# Side-chain swaps in a minibinder for 6,7-dimethyl-8-ribityllumazine synthase

The target is 6,7-dimethyl-8-ribityllumazine synthase from Bacteria candidate phyla.

Target sequence: MTQIPNKSKVSTFDASGWKIGIVVAQFNSNITKQLLKNVLQRAKDYKINRSDIEVIHVAGSVEIPLLLQTMAKKGTYDALVALGCVVKGETAHFDYVCKYATEGILRVQLDHCMPIAFGVLMCDNFDQAESRTHLSGEHLDAVLHQAKATKSLK

Starting binder: GILAKYTKDELLDIVYDEYLDEGADAGYGYVDNERLLELIDEFAEYGDDEFDSVEDFAEAVIDEYVAEQ

Modelled complex:
């Protein structure tokens, strides 16, 4: 008997007309491409049109916060998504890259009151990163529900 | 033709997915949805029957888009 996935899906809602911005790092592109595909696929469950999703490719995770800030300042997005992958030992500056991205993304979210999905994987090795690519769909779930809640608090 | 069963938004999704799947290391920057939609329209007008599959259509759109960059 084929193993049936046992992870329950978060309830979706109708987000048609919502505009989503995604900044995705090219570093570790095999991983980050899968993160992106999972987000784009999950967005369909919320009825988000592909044409309402803007994707920007950047070199690495340190380049993510400035692009997110630029998008937040534009004021046209309902939520943003940061996608990246940093693997320990692959970069001499693992801790620096992780801290820079984490603090930068948090600052943009709070300074602009913009819901941002934190989809930057920070892993000990590639096997761990590969096992976690599905999480980007869950990160989208969280940010869309956060955006919905934020909209409810007038 | 083969394209008739897809909406424009579905074609954009297919085009982008094929772009990622072909393993082309696109440069950095934004992916211009409006330009891709224009190219989708242009290639569809030249002949819905000119392509053996939606994947061949998407590849043609991507080739032109990349050449313009």
């Amino acid at each position: 008997m084929t193993q049936i996935p046992n992870k329950s899906k978060v309830s979706t809602f109708d987000a048609s007309g919502w505009k989503i911005g995604i900044v995705v790092a090219q570093f570790n592109s095999n991983i980050t491409k899968q993160l992106l595909k999972n987000v784009l696929q999950r967005a369909k469950d919320y009825k988000i049109n592909r044409s309402d999703i803007e994707v920007i490719h950047v070199a690495g995770s340190v380049e993510i916060p400035l692009l997110l800030q630029t998008m937040a300042k534009k004021g046209t997005y309902d939520a943003l998504v940061a996608l990246g992958c940093v693997v320990k030992g692959e970069t001499a500056h693992f801790d620096y890259v992780c801290k820079y991205a984490t603090e930068g993304i948090l600052r943009v979210q709070l300074d602009h009151c913009m819901p941002i999905a934190f989809g930057v994987l920070m892993c000990d090795n590639f096997d761990q990163a590969e096992s976690r690519t599905h999480l980007s769909g869950e990160h989208l779930d969280a940010v869309l529900h956060q955006a919905k809640a934020t909209k409810s608090l007038k | 033709g083969i394209l008739a069963k897809y909406t424009k938004d579905e074609l954009l999704d297919i085009v982008y997915d094929e772009y990622l799947d072909e393993g082309a290391d696109a440069g950095y920057g934004y992916v211009d949805n409006e330009r891709l939609l224009e190219l989708i329209d242009e290639f569809a007008e030249y002949g819905d029957d000119e392509f053996d599959s939606v994947e061949d259509f998407a590849e043609a759109v991507i080739d032109e888009y990349v050449a313009e960059q």

All structures and effects described here are computed predictions, not measurements.

## Y28→Q

What happens when the binder's loop residue Y28 becomes glutamine? The swap is predicted to be neutral. Glutamine rests against the target's Q26, V58 and A59 just as tyrosine does, so the ring seems dispensable. The starting binder remains the template, the best design so far, on which each new design is built.

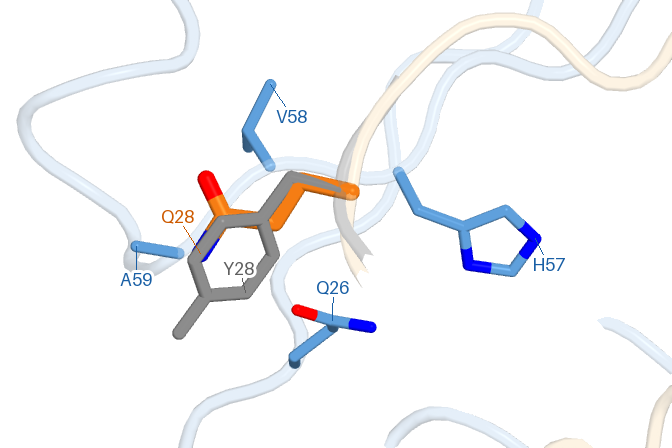
Y28→Q beside target Q26, V58 and A59, with the old side chain gray, the new one orange and target residues blue. Throughout, dashed lines are the polar contacts of just the one model drawn; only those that persist from model to model count as bonds in the text.

## L20→I

Does it matter where the side chain branches at position 20, in the binder's first helix? Here the modelled interaction is essentially unchanged. Leucine lies against the target's L36 and K37, and the equally hydrophobic isoleucine also reaches K33. The template keeps leucine.

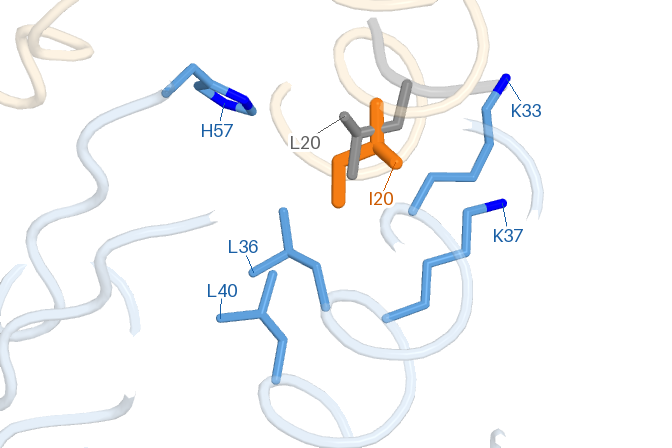
L20→I with target K33, L36, K37 and L40.

## Y28→F

What if the binder's Y28 keeps its ring but loses its hydroxyl? This is predicted to be harmless, though no improvement, and the template stands. Phenylalanine covers the same target residues, Q26, V58 and A59, suggesting that the hydroxyl adds little.

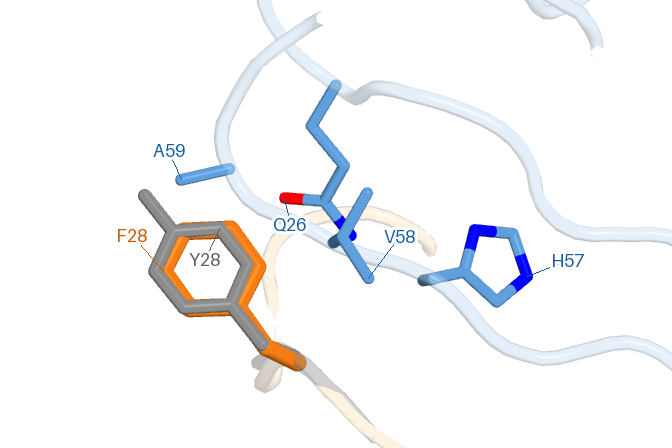
Y28→F with target Q26, V58 and A59.

## A24→S, G27→H, Y28→Q and I62→V

How does the binder fare with swaps in the first helix (A24→S), the following loop (G27→H, Y28→Q) and the third helix (I62→V)? This design outperforms the template in silico and replaces it.

Previously, A24 only grazed the target's K33, and G27 its Q26 and H57. Now S24 and H27 make backbone hydrogen bonds to target Q26. Binder Q28 hydrogen-bonds to Q26 too and still touches A59, while the unchanged D25 gains a salt bridge with target K33. Position 62 has no lasting target contact either way. The richer polar network plausibly explains the gain, but no single swap can claim it, and Y28→Q alone was neutral.

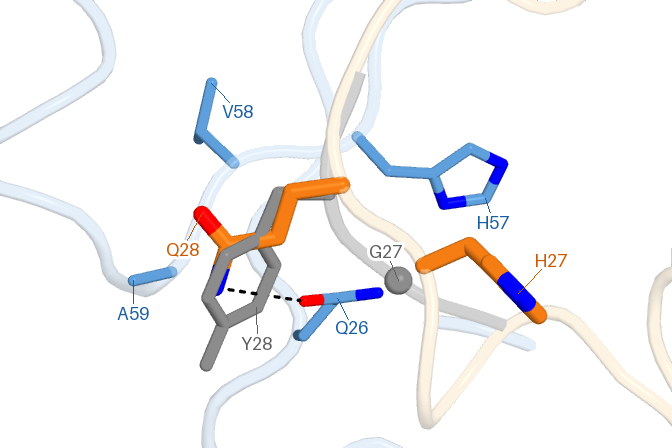
Y28→Q and G27→H with target Q26, H57, V58 and A59.

## Y30→L

What does leucine do in place of the binder's loop residue Y30? The modelled interface improves, and L30 joins the template. Tyrosine leans on the target's E54 and I56, whereas leucine touches only I56. A compact aliphatic side chain may suit that hydrophobic strand residue better, although the contacts alone do not settle why.

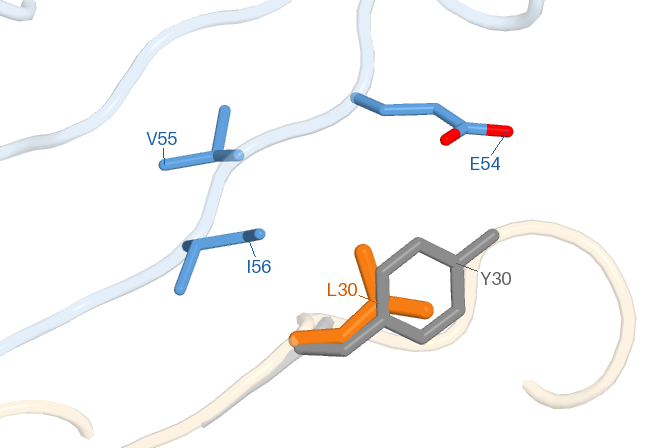
Y30→L with target E54, V55 and I56.

## D9→Y

Can tyrosine stand in for D9 in the binder's first helix? The swap is predicted to be strongly deleterious and is dropped. Aspartate nestles against the target's N49 and R50, hydrogen-bonding to the backbone of R50 and S51 and to the S51 side chain. Tyrosine merely rests on S51. R50 and S51 begin a short helix, where exposed backbone NH groups typically welcome a carboxylate, so the swap probably removes a well-matched anchor.

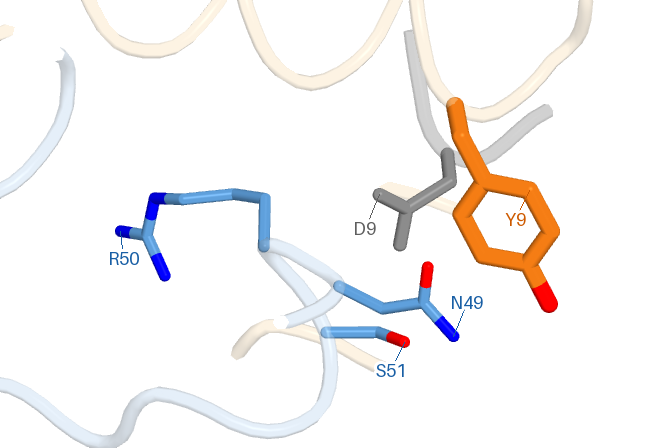
D9→Y with target N49, R50 and S51.

## N33→E

How about glutamate for N33, in the binder's second helix? The modelled interaction gets much weaker, so the template keeps asparagine. Its amide hydrogen-bonds to the backbone of the target's S51 and I53. Glutamate is longer, charged and unable to donate a side-chain hydrogen bond, any of which could matter. The variant cannot be placed reliably on the target, so its contacts are unknown.

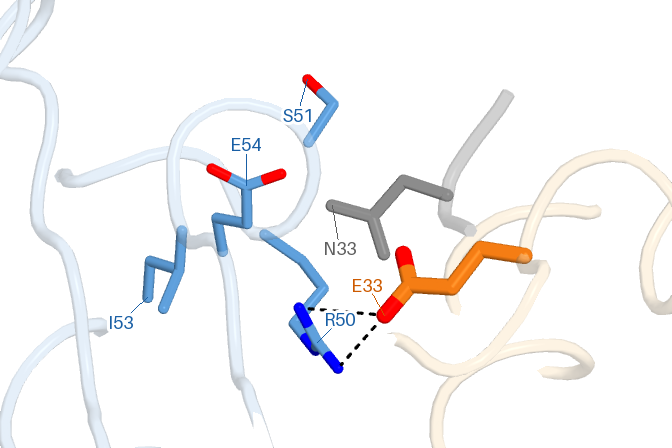
N33→E with target R50, S51, I53 and E54.

## L37→I

Does isoleucine at position 37, further along the binder's second helix, make a difference? The predicted effect is neutral, and leucine stays. Both side chains only brush the target's S51, so there is probably little to gain or lose.

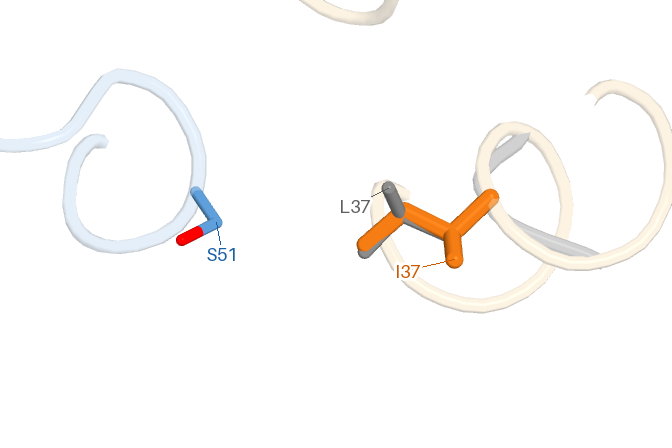
L37→I with target S51.

## Y19→F

Is the hydroxyl of Y19, in the binder's first helix, doing anything? Removing it is predicted to be harmless. Either ring makes only glancing contact with the target's H57, and binder Q28 slips away from target V58 without evident cost. With no gain, the template is unchanged.

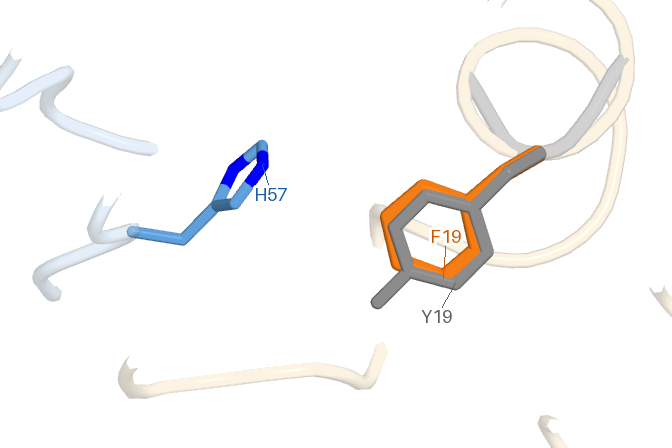
Y19→F with target H57.

## H27→G, Q28→Y, G29→F and V31→I

What follows from restoring the original G27 and Y28 while enlarging the binder's loop residues G29 and V31 to phenylalanine and isoleucine? This design underperforms badly in silico and is set aside.

F29 and I31 preserve the backbone pairing with the target's H57 and V55, and I31 adds contact with H57. But positions 24, 27 and 28 lose their hydrogen bonds to target Q26, and binder D25 lets go of target S29 and K33. That collapse of the polar network is a likely cause, though it cannot be pinned on one swap.

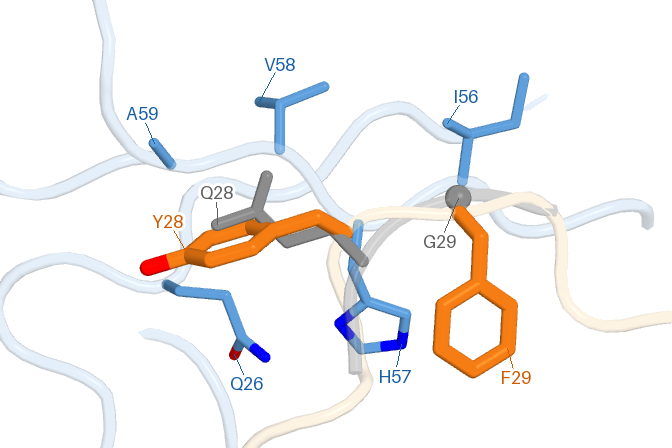
Q28→Y and G29→F with target Q26, H57, V58 and A59.

## D25→N

Does D25, at the end of the binder's first helix, need its charge? The amide version is predicted to be harmful, so aspartate stays. Asparagine retains the hydrogen bond to the target's S29 but loses the salt bridge with K33, which points to the charge as the useful feature. Elsewhere, binder D17 loses a salt bridge with target K37, and binder Q28 its contact with target V58.

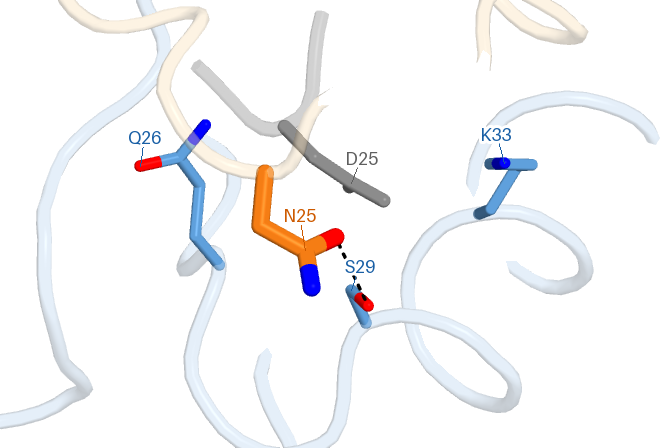
D25→N with target Q26, S29 and K33.

## D13→E, L20→I, D25→T and N33→Y

What do three swaps in the binder's first helix do alongside N33→Y in the second? The modelled interface deteriorates sharply, and none is carried forward.

In the template, D13 forms a salt bridge with the target's K44, L20 lies against L36 and K37, D25 holds S29 and K33, and N33 bonds to the target backbone. No trustworthy arrangement emerges for the variant. Losing D25 and N33 is a reasonable suspect, given the earlier single swaps at those positions, but this design cannot separate the effects.

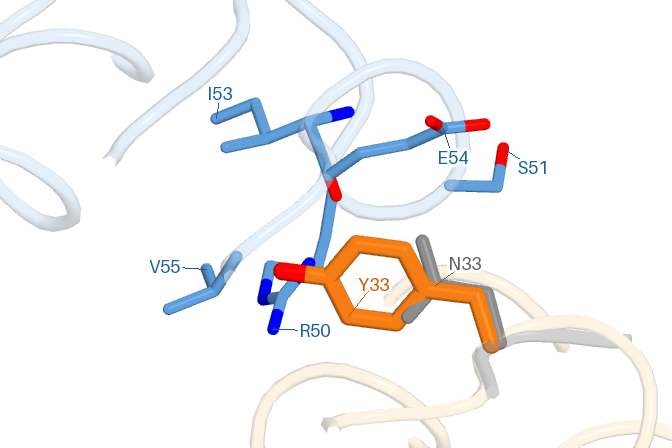
N33→Y, with the variant laid onto the earlier design's pose, beside target R50, S51, I53 and E54.

## D9→Y, D25→T, Q28→L and G29→E

And if D9→Y and D25→T in the binder's first helix accompany Q28→L and G29→E in the loop? The combination is predicted to be very harmful, leaving the template as it is.

The swaps remove side chains that bond to the target's R50 and S51 (D9), S29 and K33 (D25), and Q26 (Q28), and put a charge where G29 pairs with target H57. The variant's position is too uncertain to read contacts from. D9→Y was very costly alone, so this result says little about the others.

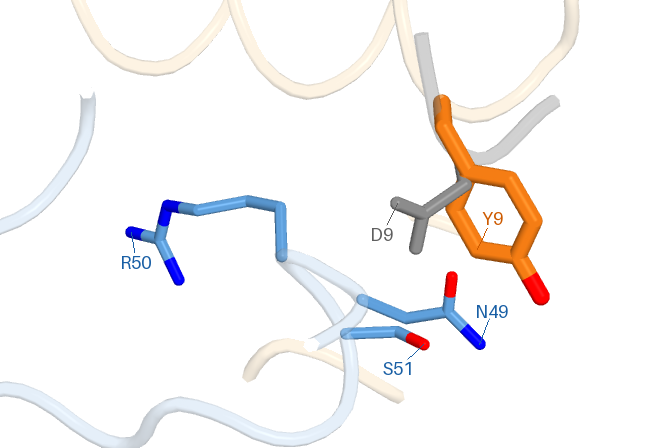
D9→Y with target N49, R50 and S51.

## D9→S

Would a small polar side chain serve at the binder's position 9? The modelled interaction gets weaker, though less drastically than with tyrosine, and D9 stays. Serine keeps no consistent target contact, giving up aspartate's hydrogen bonds to R50 and S51. Binder D17 also loses its salt bridge with target K37. Being small and polar appears insufficient without the carboxylate's reach or charge.

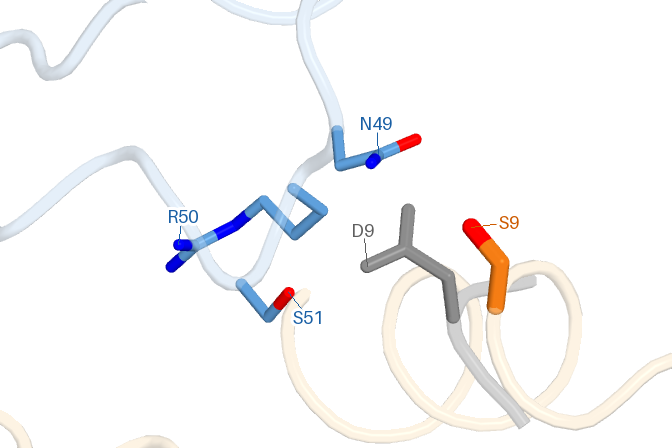
D9→S with target N49, R50 and S51.

## D9→F

How does a purely hydrophobic ring do at the same position? It underperforms the template by a wide margin in silico and is discarded. Like tyrosine, phenylalanine touches only the target's S51 and makes none of aspartate's hydrogen bonds. All three replacements lose those bonds, and the rings probably add a penalty for bulk.

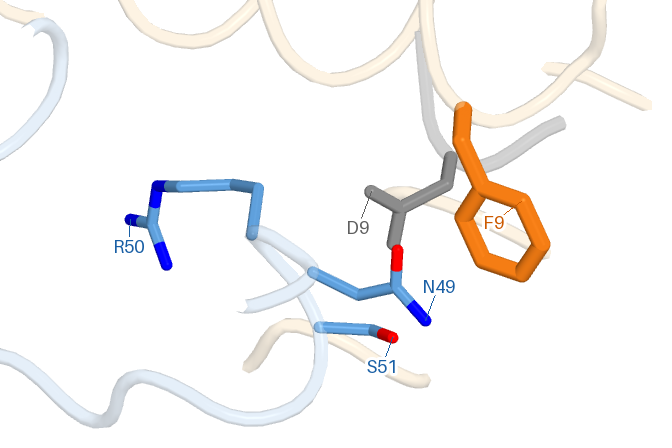
D9→F with target N49, R50 and S51.

## L20→I

What does L20→I, in the binder's first helix, do on the current template? This time it is predicted to be beneficial, and it is kept.

Leucine here contacts the target's L36 and K37 and makes a backbone hydrogen bond to K33. Isoleucine lacks that bond but sits against all three, while binder Y16 loses touch with target L36. These shifts do not clearly explain the gain. The same swap was neutral in the starting binder, so its value may depend on the changes made since.

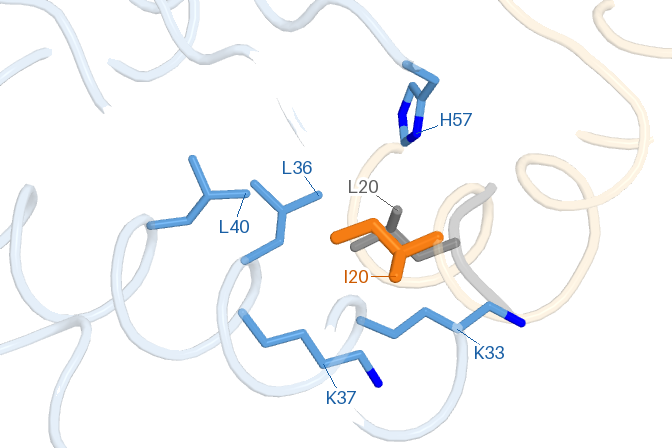
L20→I with target K33, L36, K37 and L40.

## What this target wants

The best design carries L20→I, A24→S, G27→H, Y28→Q, Y30→L and I62→V. It far outperforms the starting binder in silico, with a confidently predicted interface.

Final binder: GILAKYTKDELLDIVYDEYIDEGSDAHQGLVDNERLLELIDEFAEYGDDEFDSVEDFAEAVVDEYVAEQ

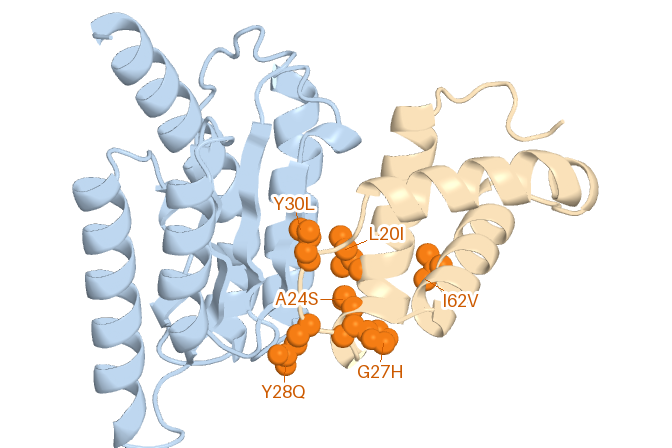
The final complex, with the target pale blue, the binder pale orange and side chains that differ from the start as orange spheres.

The predictions favor precise polar anchors on the binder: aspartate at 9 for the target's R50 and S51, asparagine at 33 for the backbone around I53, and aspartate at 25 for S29 and K33. They also favor binder S24, H27 and Q28 around target Q26, supported only as a group, and aliphatic side chains at 20 and 30, with isoleucine against the target's K33, L36 and K37 and leucine against its I56.

Other contacts appear in the final model but were never tested alone. Binder D13 and D21 pair with target K44 and K37, L12 lies against R50 and S51, and Y16 contacts L40, R50 and V55 while hydrogen-bonding to H57. The backbones of binder G29 and V31 pair with the target strand at H57 and V55.

Binder positions 19 and 37 tolerate the conservative swaps tried. The predictions argue against replacing D9, especially with a ring, against glutamate at 33, against neutralizing D25, and against loop changes that break the hydrogen bonds to target Q26.